Fitting a nanobody to a DUF2199 domain-containing protein

A binder at this site must cover greasy leucine, valine and aromatic side chains set among acidic and amide groups. Burying the former is generally favorable, while burying the latter without a polar partner is costly. The target is a DUF2199 domain-containing protein from Bacteroidota, possibly a single domain of it. No binder here has been made or tested; all structures and binding effects are predictions.

Target: MIEGFTCSRCGEFHEKIPMCFGAEYPDYYFSVSPEERATRIEYLDDLCVVDEEHFFIRARIKIPVIDSDEVFCWNVWTSLSEKNFVRTNVLWNDPKRVNEPAYFGWLQTVLPGYPSTPNIRTMVHTQSVGTIPRVEVIEEGHPLTLEQENGITWERVIELAEIAMHGE

Starting nanobody: EVQLVESGGGLVQPGGSLRLSCTASGMIFDIGLIGWYRQAPGNQRELAATILGRTLAEYADSVKGRFTISRDKNTVYLQMNSLKPEDTAVYYCHLLDPQEGLRRPDYWGQGTQVTVSS

Computed backbone of the complex, before any changes:
Amino acid sequence: MIEGFTCSRCGEFHEKIPMCFGAEYPDYYFSVSPEERATRIEYLDDLCVVDEEHFFIRARIKIPVIDSDEVFCWNVWTSLSEKNFVRTNVLWNDPKRVNEPAYFGWLQTVLPGYPSTPNIRTMVHTQSVGTIPRVEVIEEGHPLTLEQENGITWERVIELAEIAMHGE
Amino acid sequence: EVQLVESGGGLVQPGGSLRLSCTASGMIFDIGLIGWYRQAPGNQRELAATILGRTLAEYADSVKGRFTISRDKNTVYLQMNSLKPEDTAVYYCHLLDPQEGLRRPDYWGQGTQVTVSS
Repeated sequence: MIEGFTCSRCGEFHEKIPMCFGAEYPDYYFSVSPEERATRIEYLDDLCVVDEEHFFIRARIKIPVIDSDEVFCWNVWTSLSEKNFVRTNVLWNDPKRVNEPAYFGWLQTVLPGYPSTPNIRTMVHTQSVGTIPRVEVIEEGHPLTLEQENGITWERVIELAEIAMHGE
Repeated sequence: EVQLVESGGGLVQPGGSLRLSCTASGMIFDIGLIGWYRQAPGNQRELAATILGRTLAEYADSVKGRFTISRDKNTVYLQMNSLKPEDTAVYYCHLLDPQEGLRRPDYWGQGTQVTVSS
């Protein structure tokens, strides 16, 4: 367990290592010019719709940490089909929603520390009421897929955290 | 606080039509889910029709092709055509408030009776 470290990117001491990082918007959001966003995008904390045609939901990628009970998290956005987006909303408060099959989606978050992550393949797993969906990355051969399957070392956690905290 | 005011219920003969309306008195975002559930005596409340945003409608199989949901700002309408005795129920307006994120509370109207009988 590490309580703080000297950052290799800024040279400053950070007291704790964040175990979860996130994106505020799906990547597709930025394809719309700022002037047009108010008319083309409907956005709330966990839901985003662009052009009444592209549907996005906030979700979480969990990556096990090797030799630890800790889990490293990315709060991400993923796409859903129109059908699955409506279904998710209809079931929002239904405790039986945990019985839903996984939904296919395209990742919509740039994750620093990995090669190109937008539009890699995911399966979105509905969680209990009050919890955002969990994302299983299924893009064959992608380092993020392999890391989620196998776990990451504490050294890798530090590396990812340094990159994420400094916007690189 | 959101309040839902329903109208348009009543008694109608089989094959007839009714139009329900529900007006939300508070703020509704376009990606809010608003629609109609119904409850016949002795049964559980079930979805009849709902609309997400302005265009994304979903219907129960039992009403598909006969009911049409539409939305104009803070008011949602349910056009019910070719009514059958099985459609007899109390119809409740329902709003899932998007403002609360993961805790999105349900809001319900007082209910309006629809009775289809000869």

Numbering runs sequentially along each chain, not by an antibody scheme. Every swap is in the binder, and each round is compared with the current lead, initially the starting nanobody.

Problem. Would G32N in CDR1, together with P98E in CDR3, make the binder better?

Solution. Probably, yes, and the pair becomes the current lead. Position 32 makes no lasting contact as glycine or asparagine, and position 98 rests against target L44 as either proline or glutamate. Both swaps alter backbone freedom and may help the loops settle, but the contacts do not explain the gain, and neither swap can be credited alone.

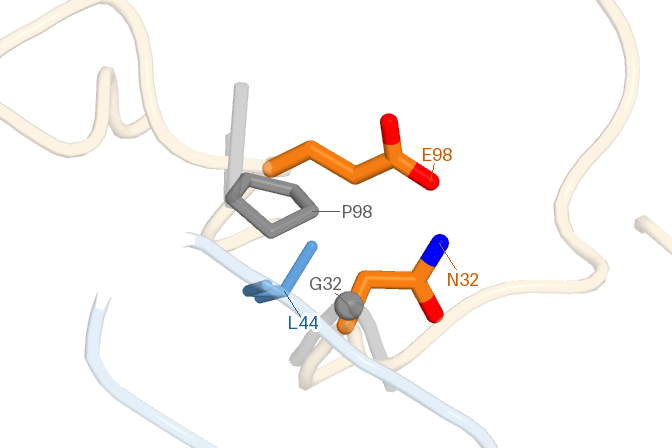
P98E and G32N are shown with target L44, with old side chains in gray, new ones in orange and target residues in blue. Throughout, dashed lines are the polar contacts of just the one model drawn; the text goes by what most predictions agree on, which may be fewer bonds.

Problem. How does T50S, in CDR2, look for binding?

Solution. Poor; predicted binding deteriorates sharply, and the swap is dropped. T50 only grazes target V90, yet the serine variant cannot be placed reliably on the target. Serine keeps the hydroxyl and loses a methyl, so threonine's branched shape may support the binder's own structure.

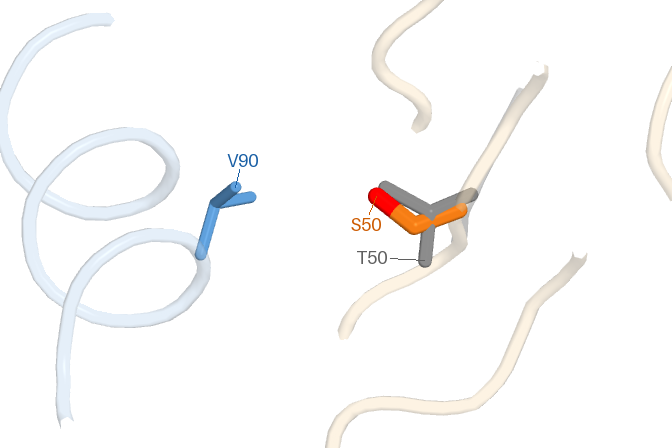
T50S is shown with target V90.

Problem. Is there any binding benefit from L33Y, in CDR1?

Solution. None. It is a large predicted liability, so leucine stays. L33 lies against N89 and V90 on a target helix, whereas the tyrosine variant finds no dependable pose. A long, rigid ring with a polar tip may not fit there.

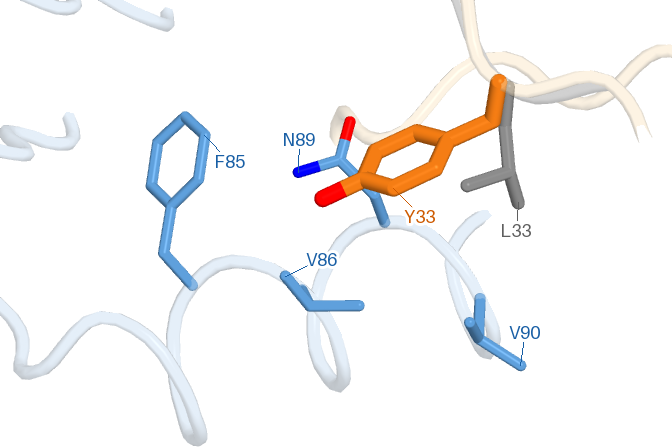
L33Y, overlaid on the earlier design's pose, is shown with target F85, V86, N89 and V90.

Problem. Determine whether the CDR2 variant with T50R and R54Y retains, exceeds or falls short of the current lead's binding.

Solution. It is predicted to fall far short, with no convincing pose, and is set aside. Tyrosine cannot form the salt bridge that R54 makes with target E52, and arginine puts a long, charged chain where T50 brushes target V90. Either could be responsible.

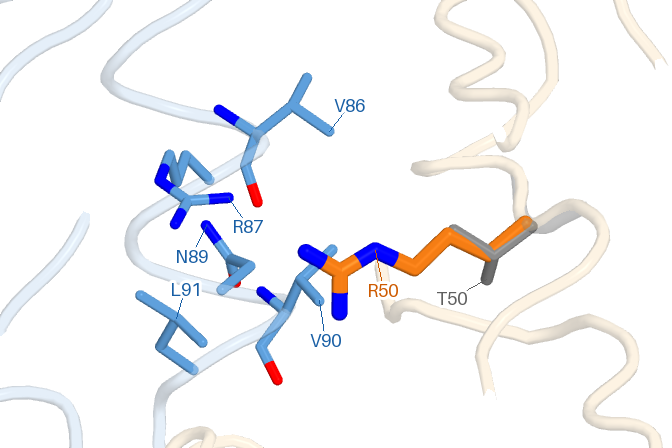
T50R, overlaid on the earlier design's pose, is shown with target V86, R87, N89, V90 and L91.

Problem. Would T50N with L56Q, both in CDR2, likely compromise the binder's hold on the target?

Solution. Yes, the predicted hold is far weaker, and neither swap is kept. L56 sits against target F55, E82 and V86, and T50 lies by target V90; with amides at both positions, the binder's placement becomes uncertain. Polar groups may suit these mostly nonpolar neighbors poorly, though replacing T50 could be enough.

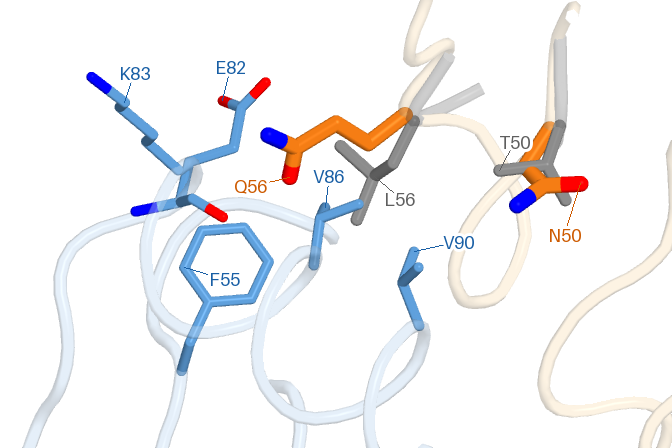
L56Q and T50N, overlaid on the earlier design's pose, are shown with target F55, E82, K83, V86 and V90.

Problem. True or false: F29Y in CDR1 with L102I in CDR3 strengthens binding to the target.

Solution. False; predicted binding gets much weaker, and the current lead stands. F29 has no persistent target contact in this lead, and L102 only skims target G130. An added hydroxyl and a shifted branch seem modest, yet no reliable pose remains. These sparse contacts do not explain the loss.

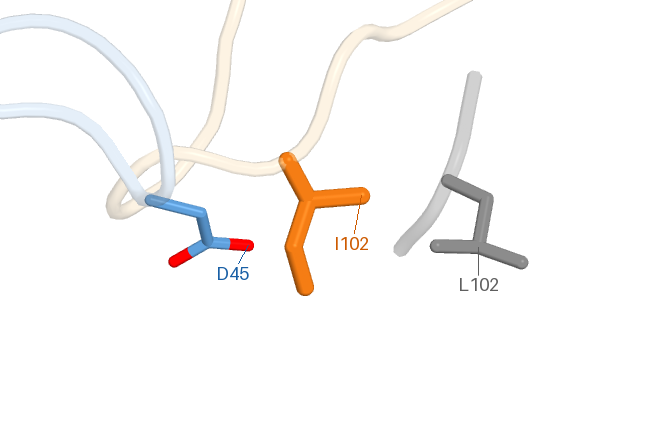
L102I, overlaid on the earlier design's pose, is shown with target D45.

Problem. Would L56A, in CDR2, make the binder better?

Solution. Probably, yes, and it joins the current lead. Leucine reaches target F55, E82 and V86, while alanine touches only E82. Binder L52 and E58 also lose contact with target V86, but binder L96 gains contact with target N89. The smaller side chain may let the binder seat more comfortably against the helix, so more contact is not always better.

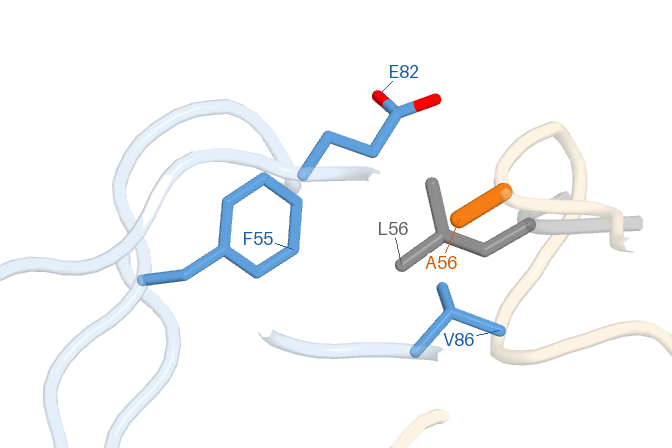
L56A is shown with target F55, E82 and V86.

Problem. How does L102N with R104Y, both in CDR3, look for binding?

Solution. Poor; modelled binding drops steeply, and both are discarded. L102 lies against target G130. R104 hydrogen-bonds to target N89, rests on W92 and makes a backbone hydrogen bond with N93. The variant has no trustworthy pose. Tyrosine may be unable to match arginine's flexible reach and hydrogen-bond donors, but the loss of leucine's nonpolar surface may also matter.

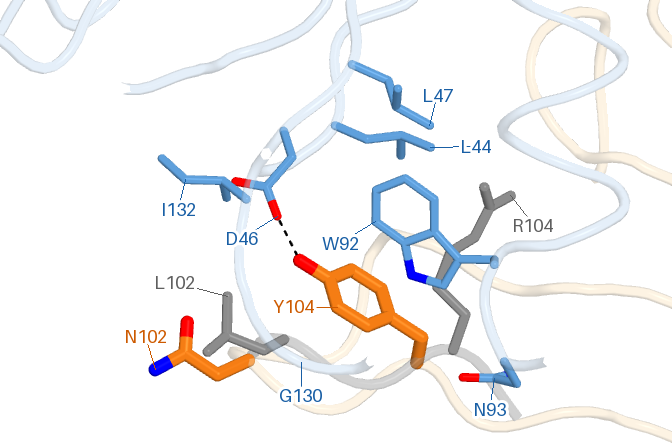
R104Y and L102N are shown with target L44, D46, L47, W92, N93, G130 and I132.

Problem. Is there any binding benefit from F29I with I31L, both in CDR1?

Solution. None. The pair is a serious predicted liability and is not adopted. F29 just reaches target E42, while I31 makes a backbone hydrogen bond with E42 and nestles against target E42, L44, L47 and V49. Both replacements stay hydrophobic, yet no clear pose emerges. Shape may be the issue, though this round cannot say at which position.

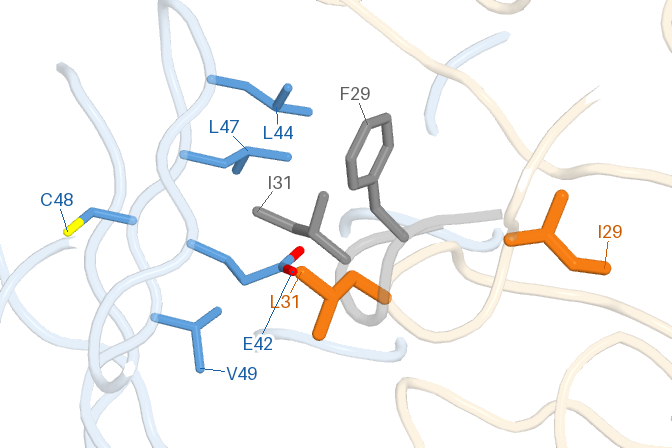
I31L and F29I, overlaid on the earlier design's pose, are shown with target E42, L44, L47, C48 and V49.

Problem. Determine whether the CDR2 variant T50Y retains, exceeds or falls short of the current lead's binding.

Solution. It falls far short in the prediction, so threonine remains. Its light touch on target V90 gives way to an uncertain placement. Smaller serine and larger tyrosine each fare badly alone, suggesting a need for threonine's particular shape.

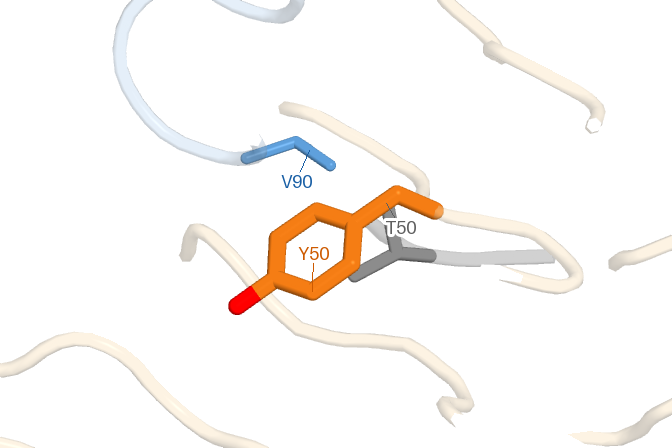
T50Y is shown with target V90.

Problem. Would L33I, in CDR1, likely compromise the binder's hold on the target?

Solution. Yes, a severe weakening is expected, and the swap is left behind. Leucine meets target N89 and V90, but its isomer yields no credible pose. Isoleucine is similarly greasy and branches nearer the backbone, so together with L33Y this points to a shape requirement.

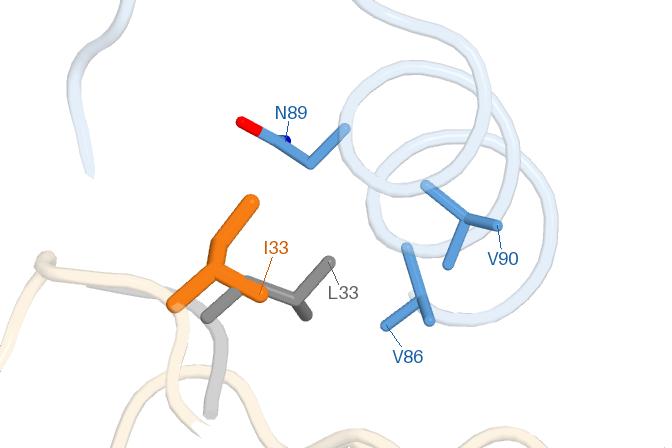
L33I is shown with target V86, N89 and V90.

Problem. True or false: L96M with Q99R, both in CDR3, strengthens binding to the target.

Solution. False; computed binding is far weaker, and the current lead is unchanged. L96 presses on target N89 and W92. Q99 lies among target L44, D45, D46 and W92, hydrogen-bonding to the backbone of both aspartates and to the D46 side chain. The variant has no reliable placement. Arginine might seem suited to an acidic loop, but glutamine's shorter amide may fit these bonds better; methionine could share the blame.

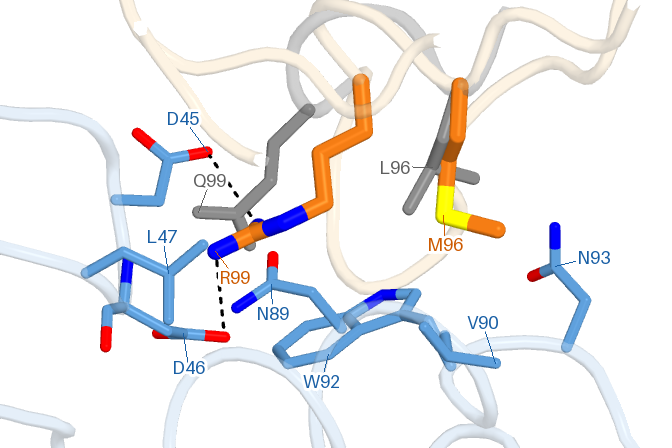
Q99R and L96M are shown with target D45, D46, L47, N89, V90, W92 and N93.

Problem. Would D106G, in CDR3, make the binder better?

Solution. Probably not; it looks far worse, and aspartate stays. D106 hydrogen-bonds to target N93, and the glycine variant settles into no dependable pose. Losing that bond, loosening the loop, or both could account for this.

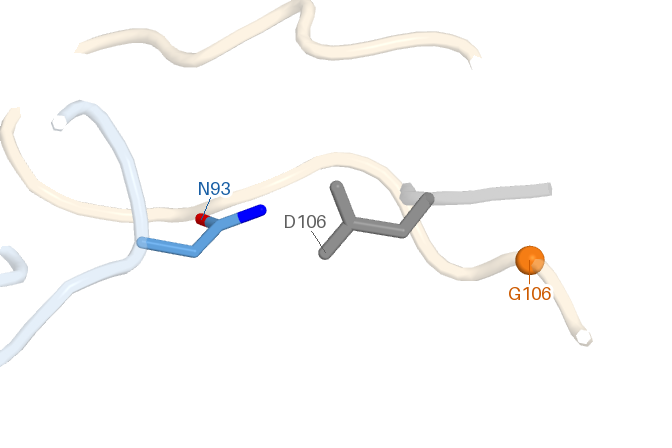
D106G, overlaid on the earlier design's pose, is shown with target N93.

Problem. How does D30S, in CDR1, look for binding?

Solution. Poor; predicted binding deteriorates, and the swap is not kept. D30 sits near the like charges of target E42 and E52, so a neutral residue might seem helpful. But D30 also makes a backbone hydrogen bond with E42, whereas serine holds no lasting contact and the binder takes a different pose. Aspartate may help position the loop despite the repulsion.

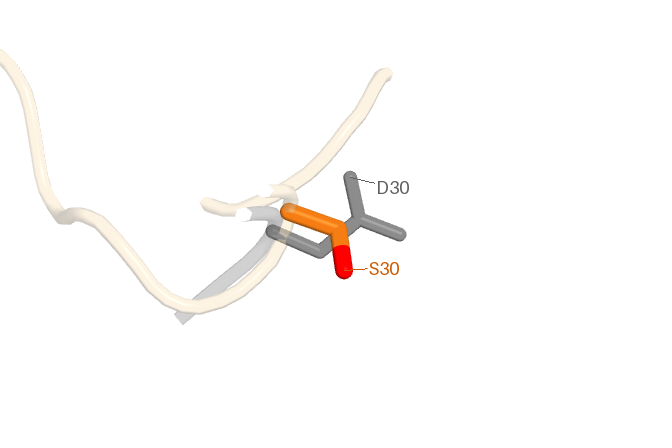
D30S is shown with the old binder overlaid on the new pose and no target residue near enough to draw.

Problem. Is there any binding benefit from I31L in CDR1 with A57T in CDR2?

Solution. Yes, a predicted benefit, and both enter the current lead. L31 gives up the backbone hydrogen bond with target E42, but keeps the packing against target E42, L44, L47 and V49 and adds Y43. T57 lightly touches target E82 and V86, where alanine makes no steady contact. Binder R54 trades its salt bridge with target E52 for a hydrogen bond to the T39 backbone and contact with E42. Binder L52 regains target V86, and binder L96 leaves target N89.

Leucine may spread better over this hydrophobic patch, though neither swap is tried alone. The earlier loss with I31L may therefore reflect F29I or that particular pairing.

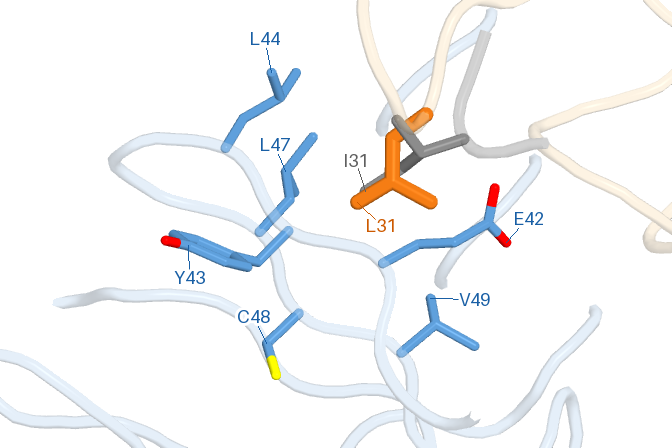
I31L is shown with target E42, Y43, L44, L47, C48 and V49.

Problem. Determine whether the CDR3 variant with Q99R and E100N retains, exceeds or falls short of the current lead's binding.

Solution. It is predicted to fall short and is not carried forward. Q99 touches target L44 and D46 and hydrogen-bonds to the D45–D46 loop, while arginine keeps no stable contact. Position 100 stays clear of the target either way, and binder R54 returns from the target's T39 backbone to E52. The lost glutamine bonds are the likeliest cause, although E100N may contribute.

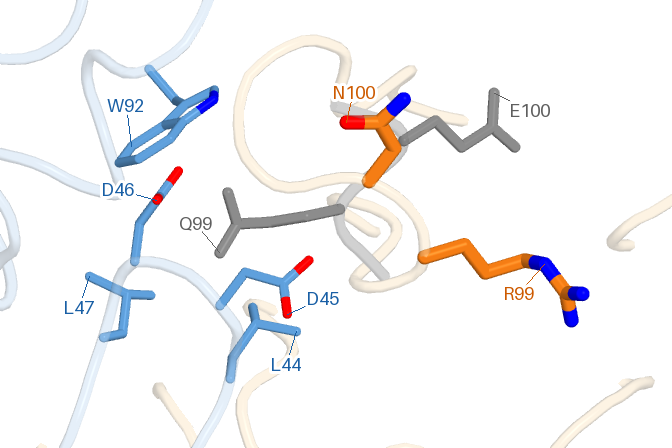
Q99R and E100N are shown with target L44, D45, D46, L47 and W92.

Problem. Would L33F in CDR1 with R104Y in CDR3 likely compromise the binder's hold on the target?

Solution. Yes, the modelled hold is much weaker, and both are dropped. L33 rests on target V90, and R104 engages target N89, W92 and N93; with rings at both positions, no convincing pose is found. The result fits a need for leucine's shape at 33, but cannot isolate the effect of R104Y.

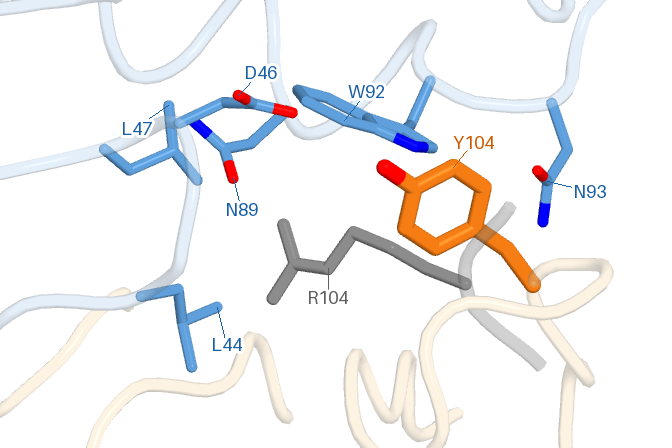
R104Y, overlaid on the earlier design's pose, is shown with target L44, D46, L47, N89, W92 and N93.

The best design overall carries I31L, G32N, L56A, A57T and P98E. Its predicted binding is far better than that of the starting nanobody, and its modelled interface is moderately confident.

Final nanobody: EVQLVESGGGLVQPGGSLRLSCTASGMIFDLNLIGWYRQAPGNQRELAATILGRTATEYADSVKGRFTISRDKNTVYLQMNSLKPEDTAVYYCHLLDEQEGLRRPDYWGQGTQVTVSS

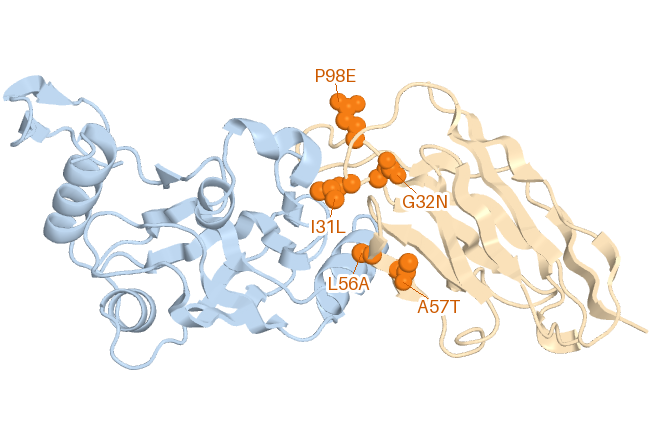
The whole final complex shows the target in pale blue, the binder in pale orange and side chains that differ from the start as orange spheres.

The predictions favor aliphatic side chains of the right shape on the target's nonpolar patches. Binder L31 covers the strands around target L44, L47 and V49, binder L33 and L52 meet the helix from F85 to V90, and binder L96 and L102 lie by target W92, G130 and I132. Small alanine is preferred to leucine at binder position 56, beside target E82.

Around these patches, the predictions favor well-placed polar partners: binder Q99 for the target's D45–D46 loop and binder R104 for target N89, W92 and N93. In the final model, binder R54 forms a salt bridge with target E42, and binder E58 forms one with target R87.

They argue against replacing binder T50, L33 or D106, or trading D30 for serine, however minor or awkward their contacts look. Arginine at 99, tyrosine at 104 and changes at 29 or 102 also merit caution, though they appear only in paired swaps. This target seems to reward precise fit more than added bulk or simple charge matching.